# Interface substitutions in a minibinder against a MafI family immunity protein

The target is a MafI family immunity protein from Gammaproteobacteria.

Target sequence: MFADRIIMFGKRFEGRLDPVLLSGALDYIVYNEESLAFEVLCDHICEYDILITSEEYDEAIRLVEDIGFDLREGPFKYLLSLRK

Starting binder sequence: PSKRRASSKRSREDLLVEEMDPEVEKEIKEVVRENINTKDPVDILQIAKERFGDSNIIAYIAKDEYDRLKQ

Here is the predicted structure of the unmutated complex.
């Protein structure tokens, strides 16, 4: 349901996020774990302090809401601090 | 394995597993081991979620163990 959107979002981070971490996060999609893939990807972005554009932030928040995550939980609450 | 909760300053990975009951984590890993030679990883993850809860942390633990055992 969200696979293509998560892949498109993740590919924006080529060159900013370690490719092993990026491919590892997106790999969960192959195993029917789209929600987990997005959560792991966001966790990597936060853990390695990857700065994101306002457009990327807005897209991430839309995915959080559409997938059904709570913005106040997990890695999602830290994304605002990474917006440049 | 030792668990440590990190601050927001990137002192260590703050992934879902850090909050899981160690005994439940062990049981999930046992399910993975029991099925590793007879089931595809998609099926193994589904078995784990059916048994322990339909949540990302269960799938994460199961997939991590699967990858470890296949390496």
């Amino acid at each position: 349901m969200f696979a293509d959107r998560i892949i498109m979002f993740g590919k924006r981070f080529e060159g900013r996020l370690d490719p092993v971490l990026l491919s590892g996060a997106l790999d969960y999609i192959v195993y029917n774990e789209e929600s987990l893939a997005f959560e792991v990807l966001c966790d990597h972005i936060c853990e390695y302090d990857i700065l994101i554009t306002s457009e990327e932030y807005d897209e991430a928040i839309r995915l959080v809401e559409d997938i059904g995550f709570d913005l106040r939980e997990g890695p999602f609450k830290y994304l605002l601090s990474l917006r440049k | 394995p030792s668990k440590r909760r990190a601050s927001s300053k990137r002192s260590r990975e703050d992934l879902l597993v850090e909050e899981m009951d160690p005994e439940v984590e062990k049981e999930i890993k046992e399910v993975v081991r029991e099925n590793i030679n007879t089931k595809d990883p998609v099926d193994i993850l589904q078995i784990a979620k059916e048994r322990f809860g339909d949540s990302n942390i269960i799938a994460y633990i199961a997939k991590d163990e699967y990858d470890r055992l296949k390496q």

All structures and binding changes described here are computed, not measured.

## Binder helices 3 and 4

The K49I/K63Y mutant is predicted to bind far more weakly than the starting design, which serves as the parent. In the parent, binder K49 on helix 3 forms a salt bridge with target E33, while binder K63 on helix 4 pairs with target D27 and lies against target Y28 and Y31. The mutant cannot be placed reliably on the target. Removing positive charges from opposite acidic residues is a plausible cause, although the two substitutions cannot be judged separately.

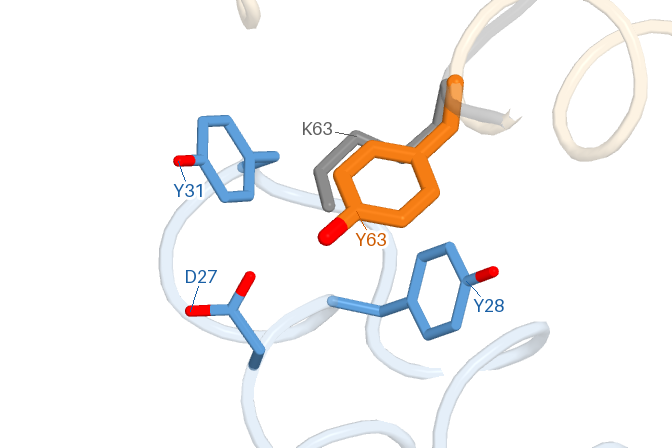
Binder K63Y near target D27, Y28 and Y31, with the mutant overlaid on the parent's pose and the old side chain in gray, the new one in orange and target residues in blue. The close-ups each come from a single predicted structure, whose polar contacts are dashed; the description keeps to bonds found in a majority of the models.

N56H, on helix 4, is predicted to weaken binding sharply. The parent's asparagine hydrogen-bonds to target S35 and E39 and rests against S35 and L36, whereas the histidine mutant has no well-defined binding position. Histidine can also form hydrogen bonds, so the problem is probably the size of its ring or the placement of its polar atoms.

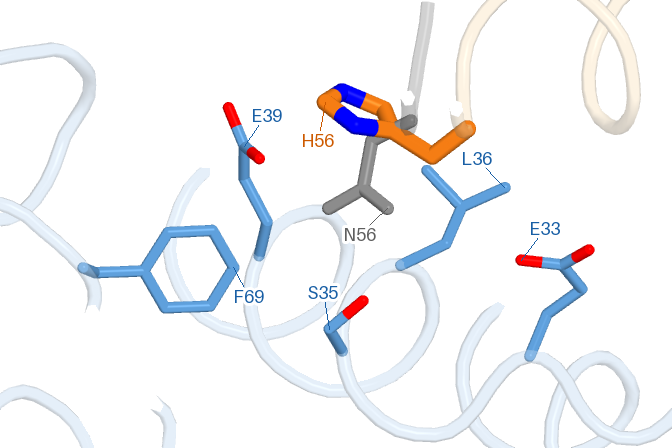
Binder N56H among target E33, S35, L36, E39 and F69.

For P41I/K63V, the prediction is a large weakening of binding. Binder P41, on helix 3, and K63 both contact target Y31 in the parent, so the pair alters the surroundings of that ring and removes the charge facing target D27. The mutant's placement is too uncertain to show what either new side chain does.

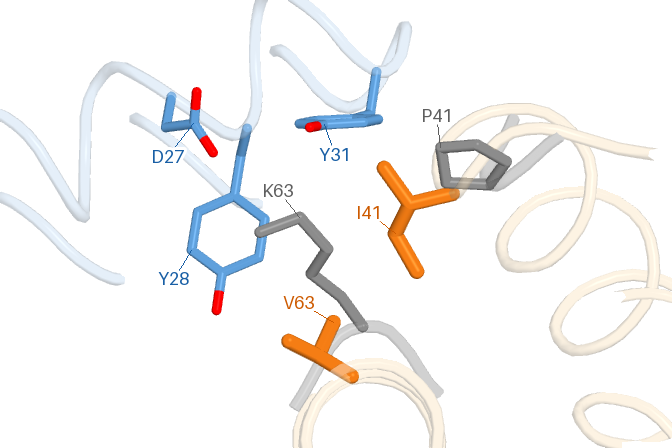
Binder P41I/K63V superimposed on the parent's pose, beside target D27, Y28 and Y31.

P41L alone is predicted to weaken binding. Leucine still touches target Y31, as proline does, but the binder shifts and its K63 loses the salt bridge to target D27. The compact, rigid proline may help seat helix 3 in a way that keeps helix 4 aligned with its own partners.

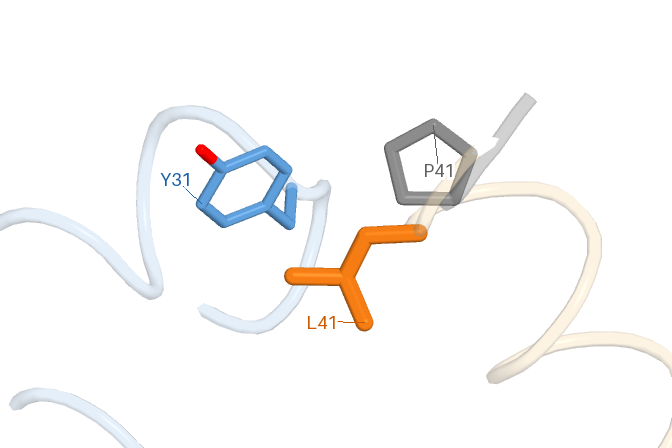
Binder P41L next to target Y31.

## Binder helix 1 and the contacts around target E33 and E39

Together, R12Y/N56G are predicted to weaken binding greatly. Binder R12, on helix 1, only grazes target E47, while the tyrosine lies against target E39, G74 and P75 and makes a backbone hydrogen bond with D43. Glycine at binder position 56 gives up the hydrogen bonds to target S35 and E39, keeping only a marginal contact with L36. The binder moves, and its L16 leaves target E39. New links from binder R4, R5 and K9 to target E47, D49 and C46, respectively, apparently do not make up for the losses.

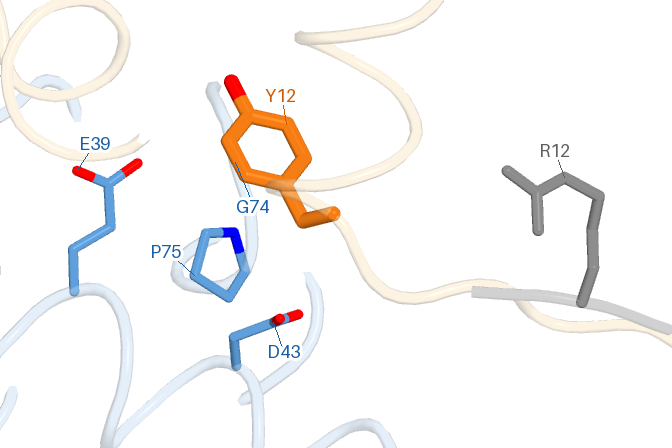
Binder R12Y with target E39, D43, G74 and P75, the parent overlaid on the mutant's pose.

N56M is also predicted to weaken binding by a wide margin, and no dependable model of the complex emerges. Methionine is flexible and could in principle suit target L36, but it cannot reproduce the amide's hydrogen bonds to target S35 and E39. Taken with N56H, this suggests that the site needs a short polar side chain of a particular shape.

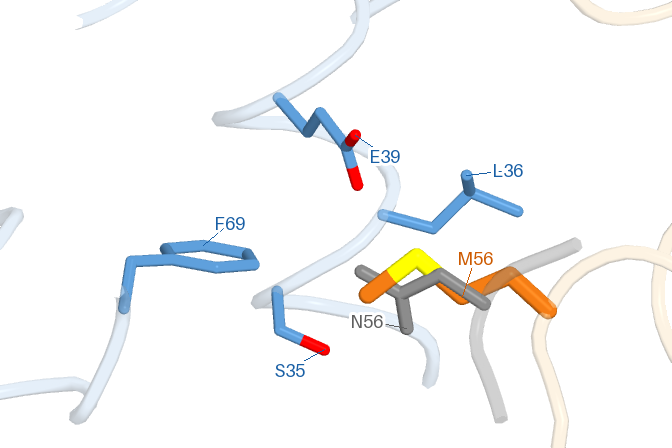
Binder N56M facing target S35, L36, E39 and F69.

The L16N/K63M pair is predicted to weaken binding severely. In the parent, binder L16 on helix 1 leans on target E39, and asparagine offers less nonpolar surface there. Methionine keeps much of the shape of binder K63 but has no charge for target D27. Either change could contribute, and the mutant's contacts cannot be assigned.

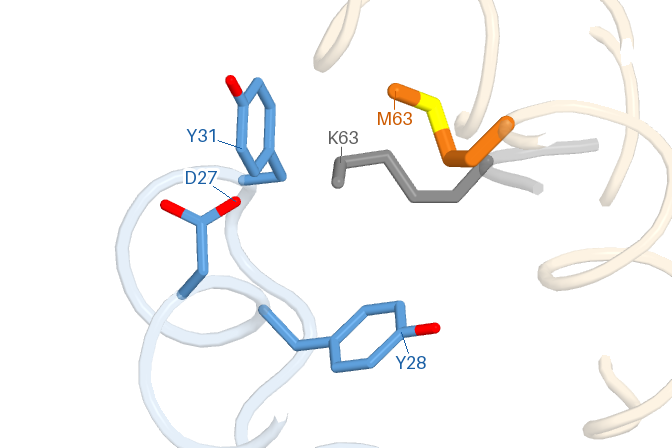
Binder K63M, placed on the parent's pose, with target D27, Y28 and Y31.

With L45N/N56V, predicted binding weakens greatly, and the binder's position becomes uncertain. The parent's L45 sits against target E33 from helix 3, and asparagine makes that position polar. Valine does the reverse at binder position 56, removing the group that bonds to target S35 and E39. The single mutants at position 56 suggest that this loss could suffice, so the cost of L45N is unknown.

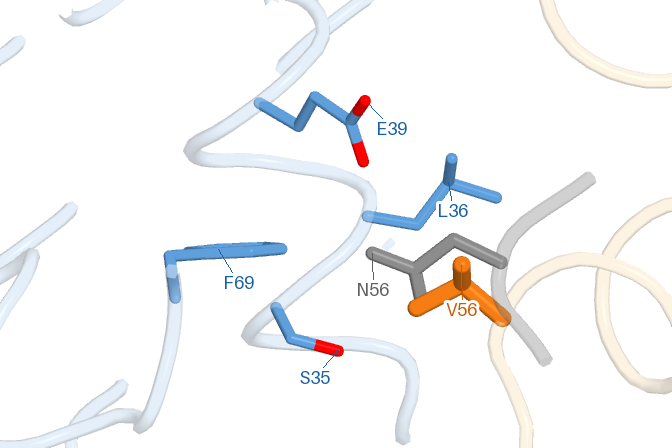
Binder N56V alongside target S35, L36, E39 and F69.

L45I is predicted to strengthen binding. Where leucine contacts target E33, isoleucine reaches both E33 and Y31, probably because branching nearer the backbone presents nonpolar surface to the ring. The binder also shifts: its L16 leaves target E39, and its R12 gains a salt bridge to target E39, a backbone hydrogen bond with D43 and a contact with G74. The benefit may therefore be partly local and partly a result of repositioning helix 1. This mutant becomes the parent.

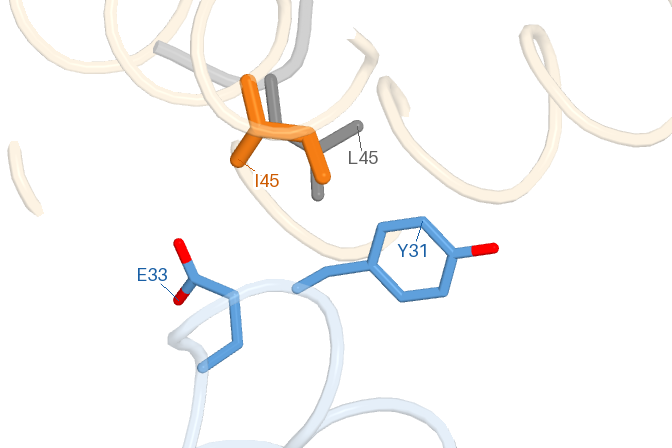
Binder L45I beside target Y31 and E33.

## The binder's N-terminal loop and its helical face

Added to the L45I parent, A6G/K49T/A59G is predicted to weaken binding drastically, leaving no trustworthy bound arrangement. Binder A6, in the N-terminal loop, has no stable target contact in the parent, but binder K49 and A59 both touch target E33, the lysine also through a salt bridge. Threonine removes that charge, and glycine at position 59 removes a methyl group and may destabilize helix 4. A poorer fit around target E33 is a reasonable inference.

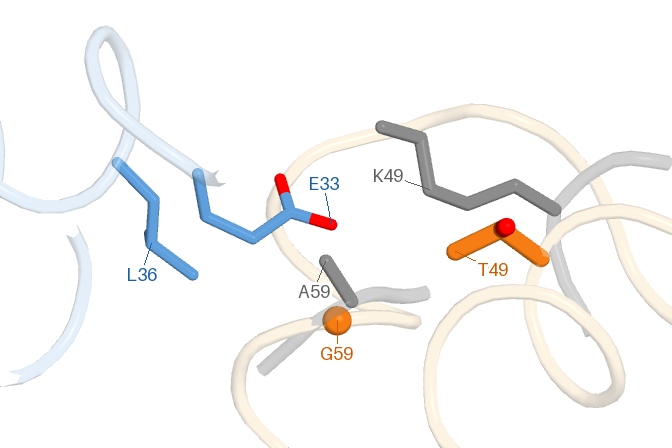
Binder K49T and A59G near target E33 and L36.

A6H/R12Q/A59N likewise is predicted to weaken binding greatly. The parent's R12 pairs with target E39 and lies along D43, G74 and P75, and neutral glutamine cannot supply that salt bridge. Asparagine may also crowd the spot where binder A59 meets target E33. The mutant has no reliable placement, so these explanations remain untested, as does any role for histidine in the loop.

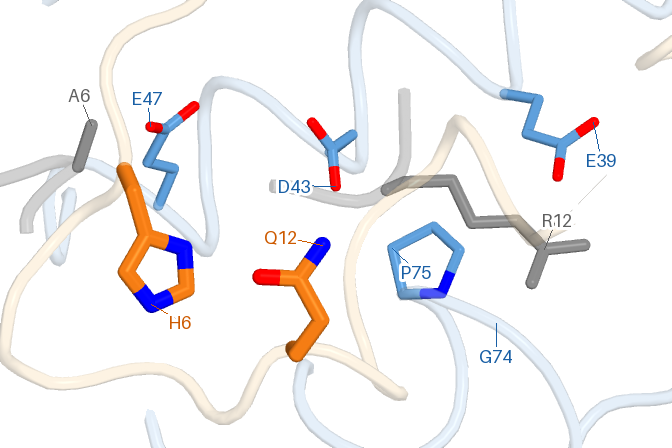
Binder R12Q and A6H overlaid on the parent's pose, with target E39, D43, E47, G74 and P75.

Predicted binding is much weaker for R5Y/K63L. Binder R5, in the loop, forms a salt bridge with target D49 and a hydrogen bond to the backbone of E47. Tyrosine instead hydrogen-bonds to target D43 and contacts C46, E47, P75 and Y78. Leucine at binder position 63 stays against target Y28 and Y31 but cannot pair with D27. As the binder moves, its S2 engages target E47 and D49, but its R12 leaves target G74 and its I45 leaves target Y31. The added loop contacts seem a poor exchange for the lost charge pairs and helical packing.

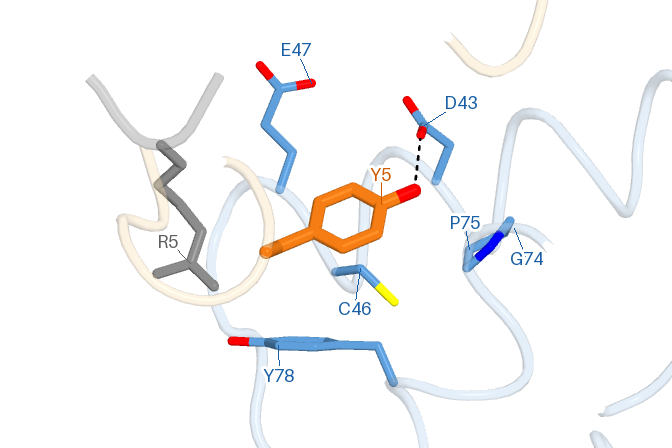
Binder R5Y among target D43, C46, E47, G74, P75 and Y78, with the parent superimposed on the mutant's pose.

The triple substitution E13D/N56Y/A59L is predicted to weaken binding sharply, and the bound geometry is unresolved. Binder E13, on helix 1, sits near the similarly charged target D43 and E47, and aspartate retains that charge. On helix 4, tyrosine replaces the amide that bonds to target S35 and E39, and leucine enlarges the side chain facing target E33. Crowding along this closely fitted stretch is a likely contributor.

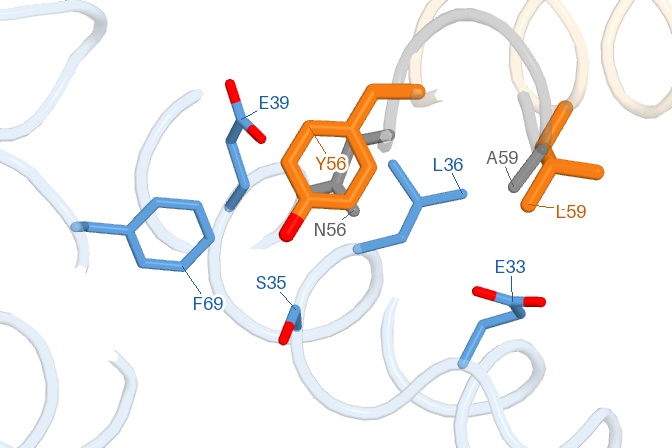
Binder N56Y and A59L opposite target E33, S35, L36, E39 and F69.

R5K/I45T gives a large predicted weakening of binding. Lysine keeps the charge of binder R5 but may not span the target E47 backbone and D49 side chain as arginine does. Threonine keeps the branching of binder I45 but offers a smaller, more polar surface to target Y31 and E33. Without a credible model of this complex, it is unclear which difference matters more.

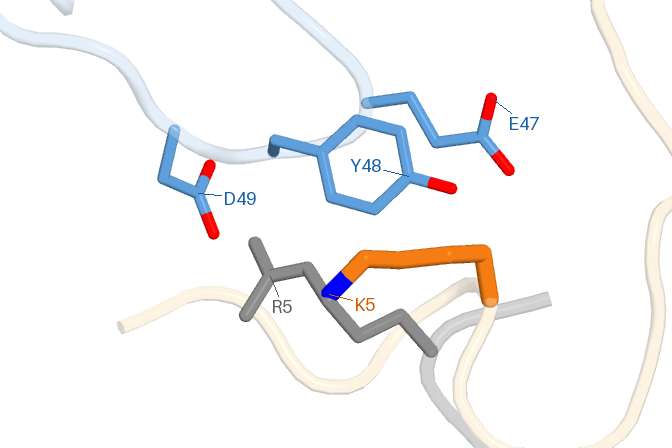
Binder R5K, set on the parent's pose, near target E47, Y48 and D49.

## The flanks of the interface

S2A/E13L is predicted to weaken binding. Neither serine nor alanine at binder position 2 makes a lasting target contact. Leucine at position 13 removes a negative charge near target D43 and E47 and settles against L36 and E39, which looks favorable locally. However, binder R12 loses its backbone hydrogen bond with target D43 and its contact with P75, and binder N56 no longer packs against target S35. These indirect losses may outweigh the local gain.

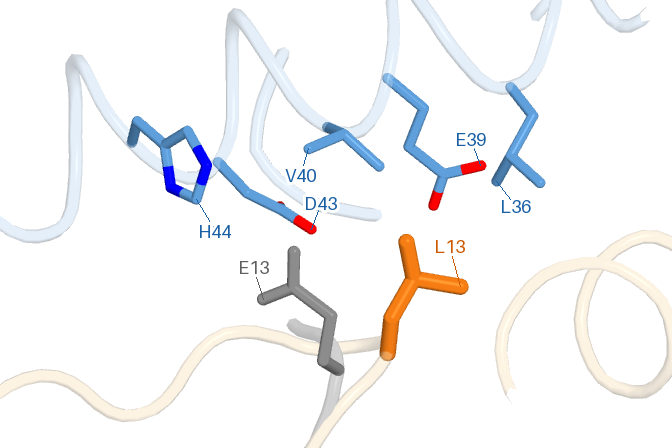
Binder E13L with target L36, E39, V40, D43 and H44.

K9R/K63I/D67K is predicted to strengthen binding. Isoleucine at binder position 63 gives up the salt bridge to target D27, but keeps the contacts with Y28 and Y31 and adds E33. One helical turn along, binder D67 has no persistent contact, whereas K67 pairs with target D27 and lies against Y31. Binder Y60 and Y66 also gain contacts with target Y28 and Y31, respectively. In the loop, binder position 9 trades a hydrogen bond to the target C46 backbone for contact with E47, and on helix 1, R12 loses target P75.

The two roles of binder K63 appear to be divided here, with isoleucine covering the rings and K67 supplying the charge. The earlier mutants at position 63 offer no such replacement charge, although every one of these comparisons involves other substitutions. All three changes pass into the new parent.

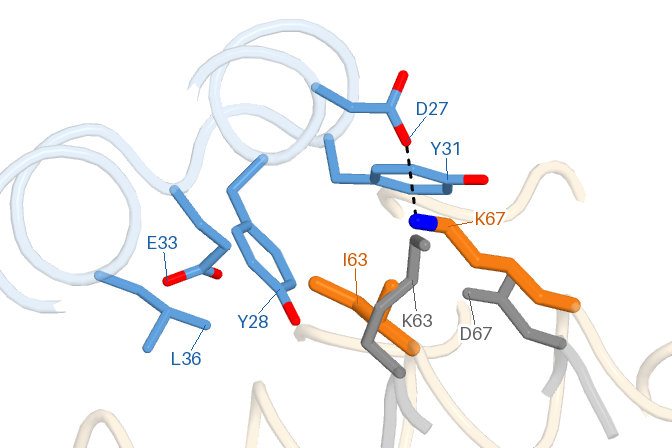
Binder K63I and D67K against target D27, Y28, Y31, E33 and L36.

On this parent, R9A/E13L is predicted to strengthen binding further, and both substitutions are kept. Alanine at binder position 9 drops the contact with target E47. Binder E13, which here touches target V40 and lies close to the acidic E39 and D43, becomes a leucine that only brushes those residues and L36. Binder R12 gains packing against target E39 and P75, though it loses its backbone hydrogen bond with D43. Relief of charge repulsion may help, but E13L also occurs in the unfavorable S2A/E13L mutant, so the outcome seems to depend on the parent or the accompanying substitution.

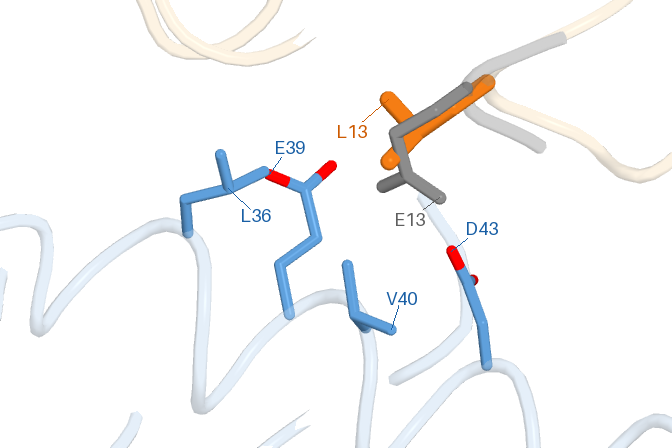
Binder E13L near target L36, E39, V40 and D43.

P1M is predicted to leave binding essentially unchanged. Neither proline nor methionine at the binder's N terminus holds a steady contact with the target, which fits the neutral result. The parent retains P1.

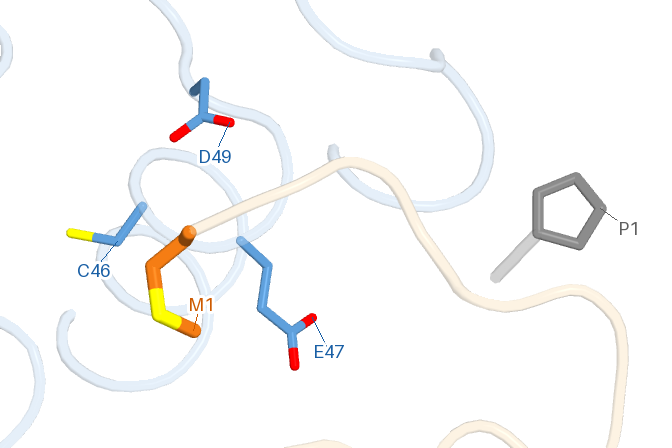
Binder P1M with target C46, E47 and D49, the parent overlaid on the mutant's pose.

## The interface as a whole

The best design of the series carries K9A/E13L/L45I/K63I/D67K relative to the start. It is predicted to bind far more strongly than the starting design, and its interface is modelled with confidence.

Final binder sequence: PSKRRASSARSRLDLLVEEMDPEVEKEIKEVVRENINTKDPVDIIQIAKERFGDSNIIAYIAIDEYKRLKQ

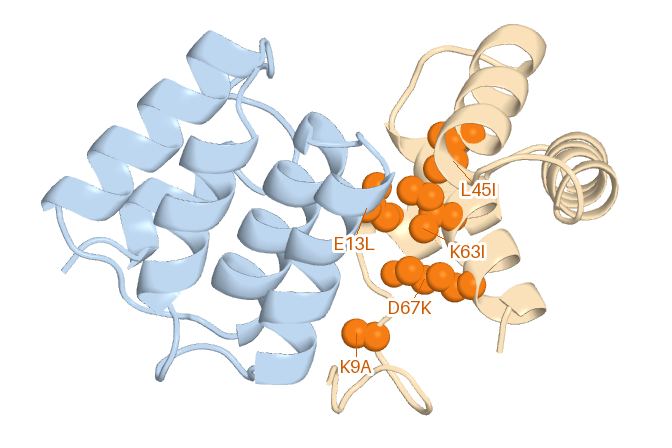
The whole final complex, with the target in pale blue, the binder in pale orange and side chains that differ from the start as orange spheres.

The predictions favor a binder that covers target Y28 and Y31 with nonpolar and aromatic side chains. Binder P41, V42, I45, I63 and Y66 gather around target Y31, while binder Y60 and I63 meet target Y28. Shape matters as well as hydrophobicity: single substitutions favor proline over leucine at position 41 and isoleucine over leucine at position 45.

Around this patch, the predictions favor positive charges opposite the target's acidic residues, with binder K67 at target D27, binder K49 at target E33, and binder R12 at target E39 and D43. The clearest individual preference is for asparagine at binder position 56, bonded to target S35 and E39. Alanine at binder position 59 and an uncharged residue at position 13 also feature in the best design, but the evidence comes only from combined substitutions and is mixed for position 13.

The changes to avoid, on these predictions, are replacing binder N56, making position 45 polar, and removing a salt-bridging lysine or arginine without supplying another charge nearby, with the latter two inferred from combined mutants. Extra contacts from the N-terminal loop are not expected to compensate for disrupting those made by helices 3 and 4.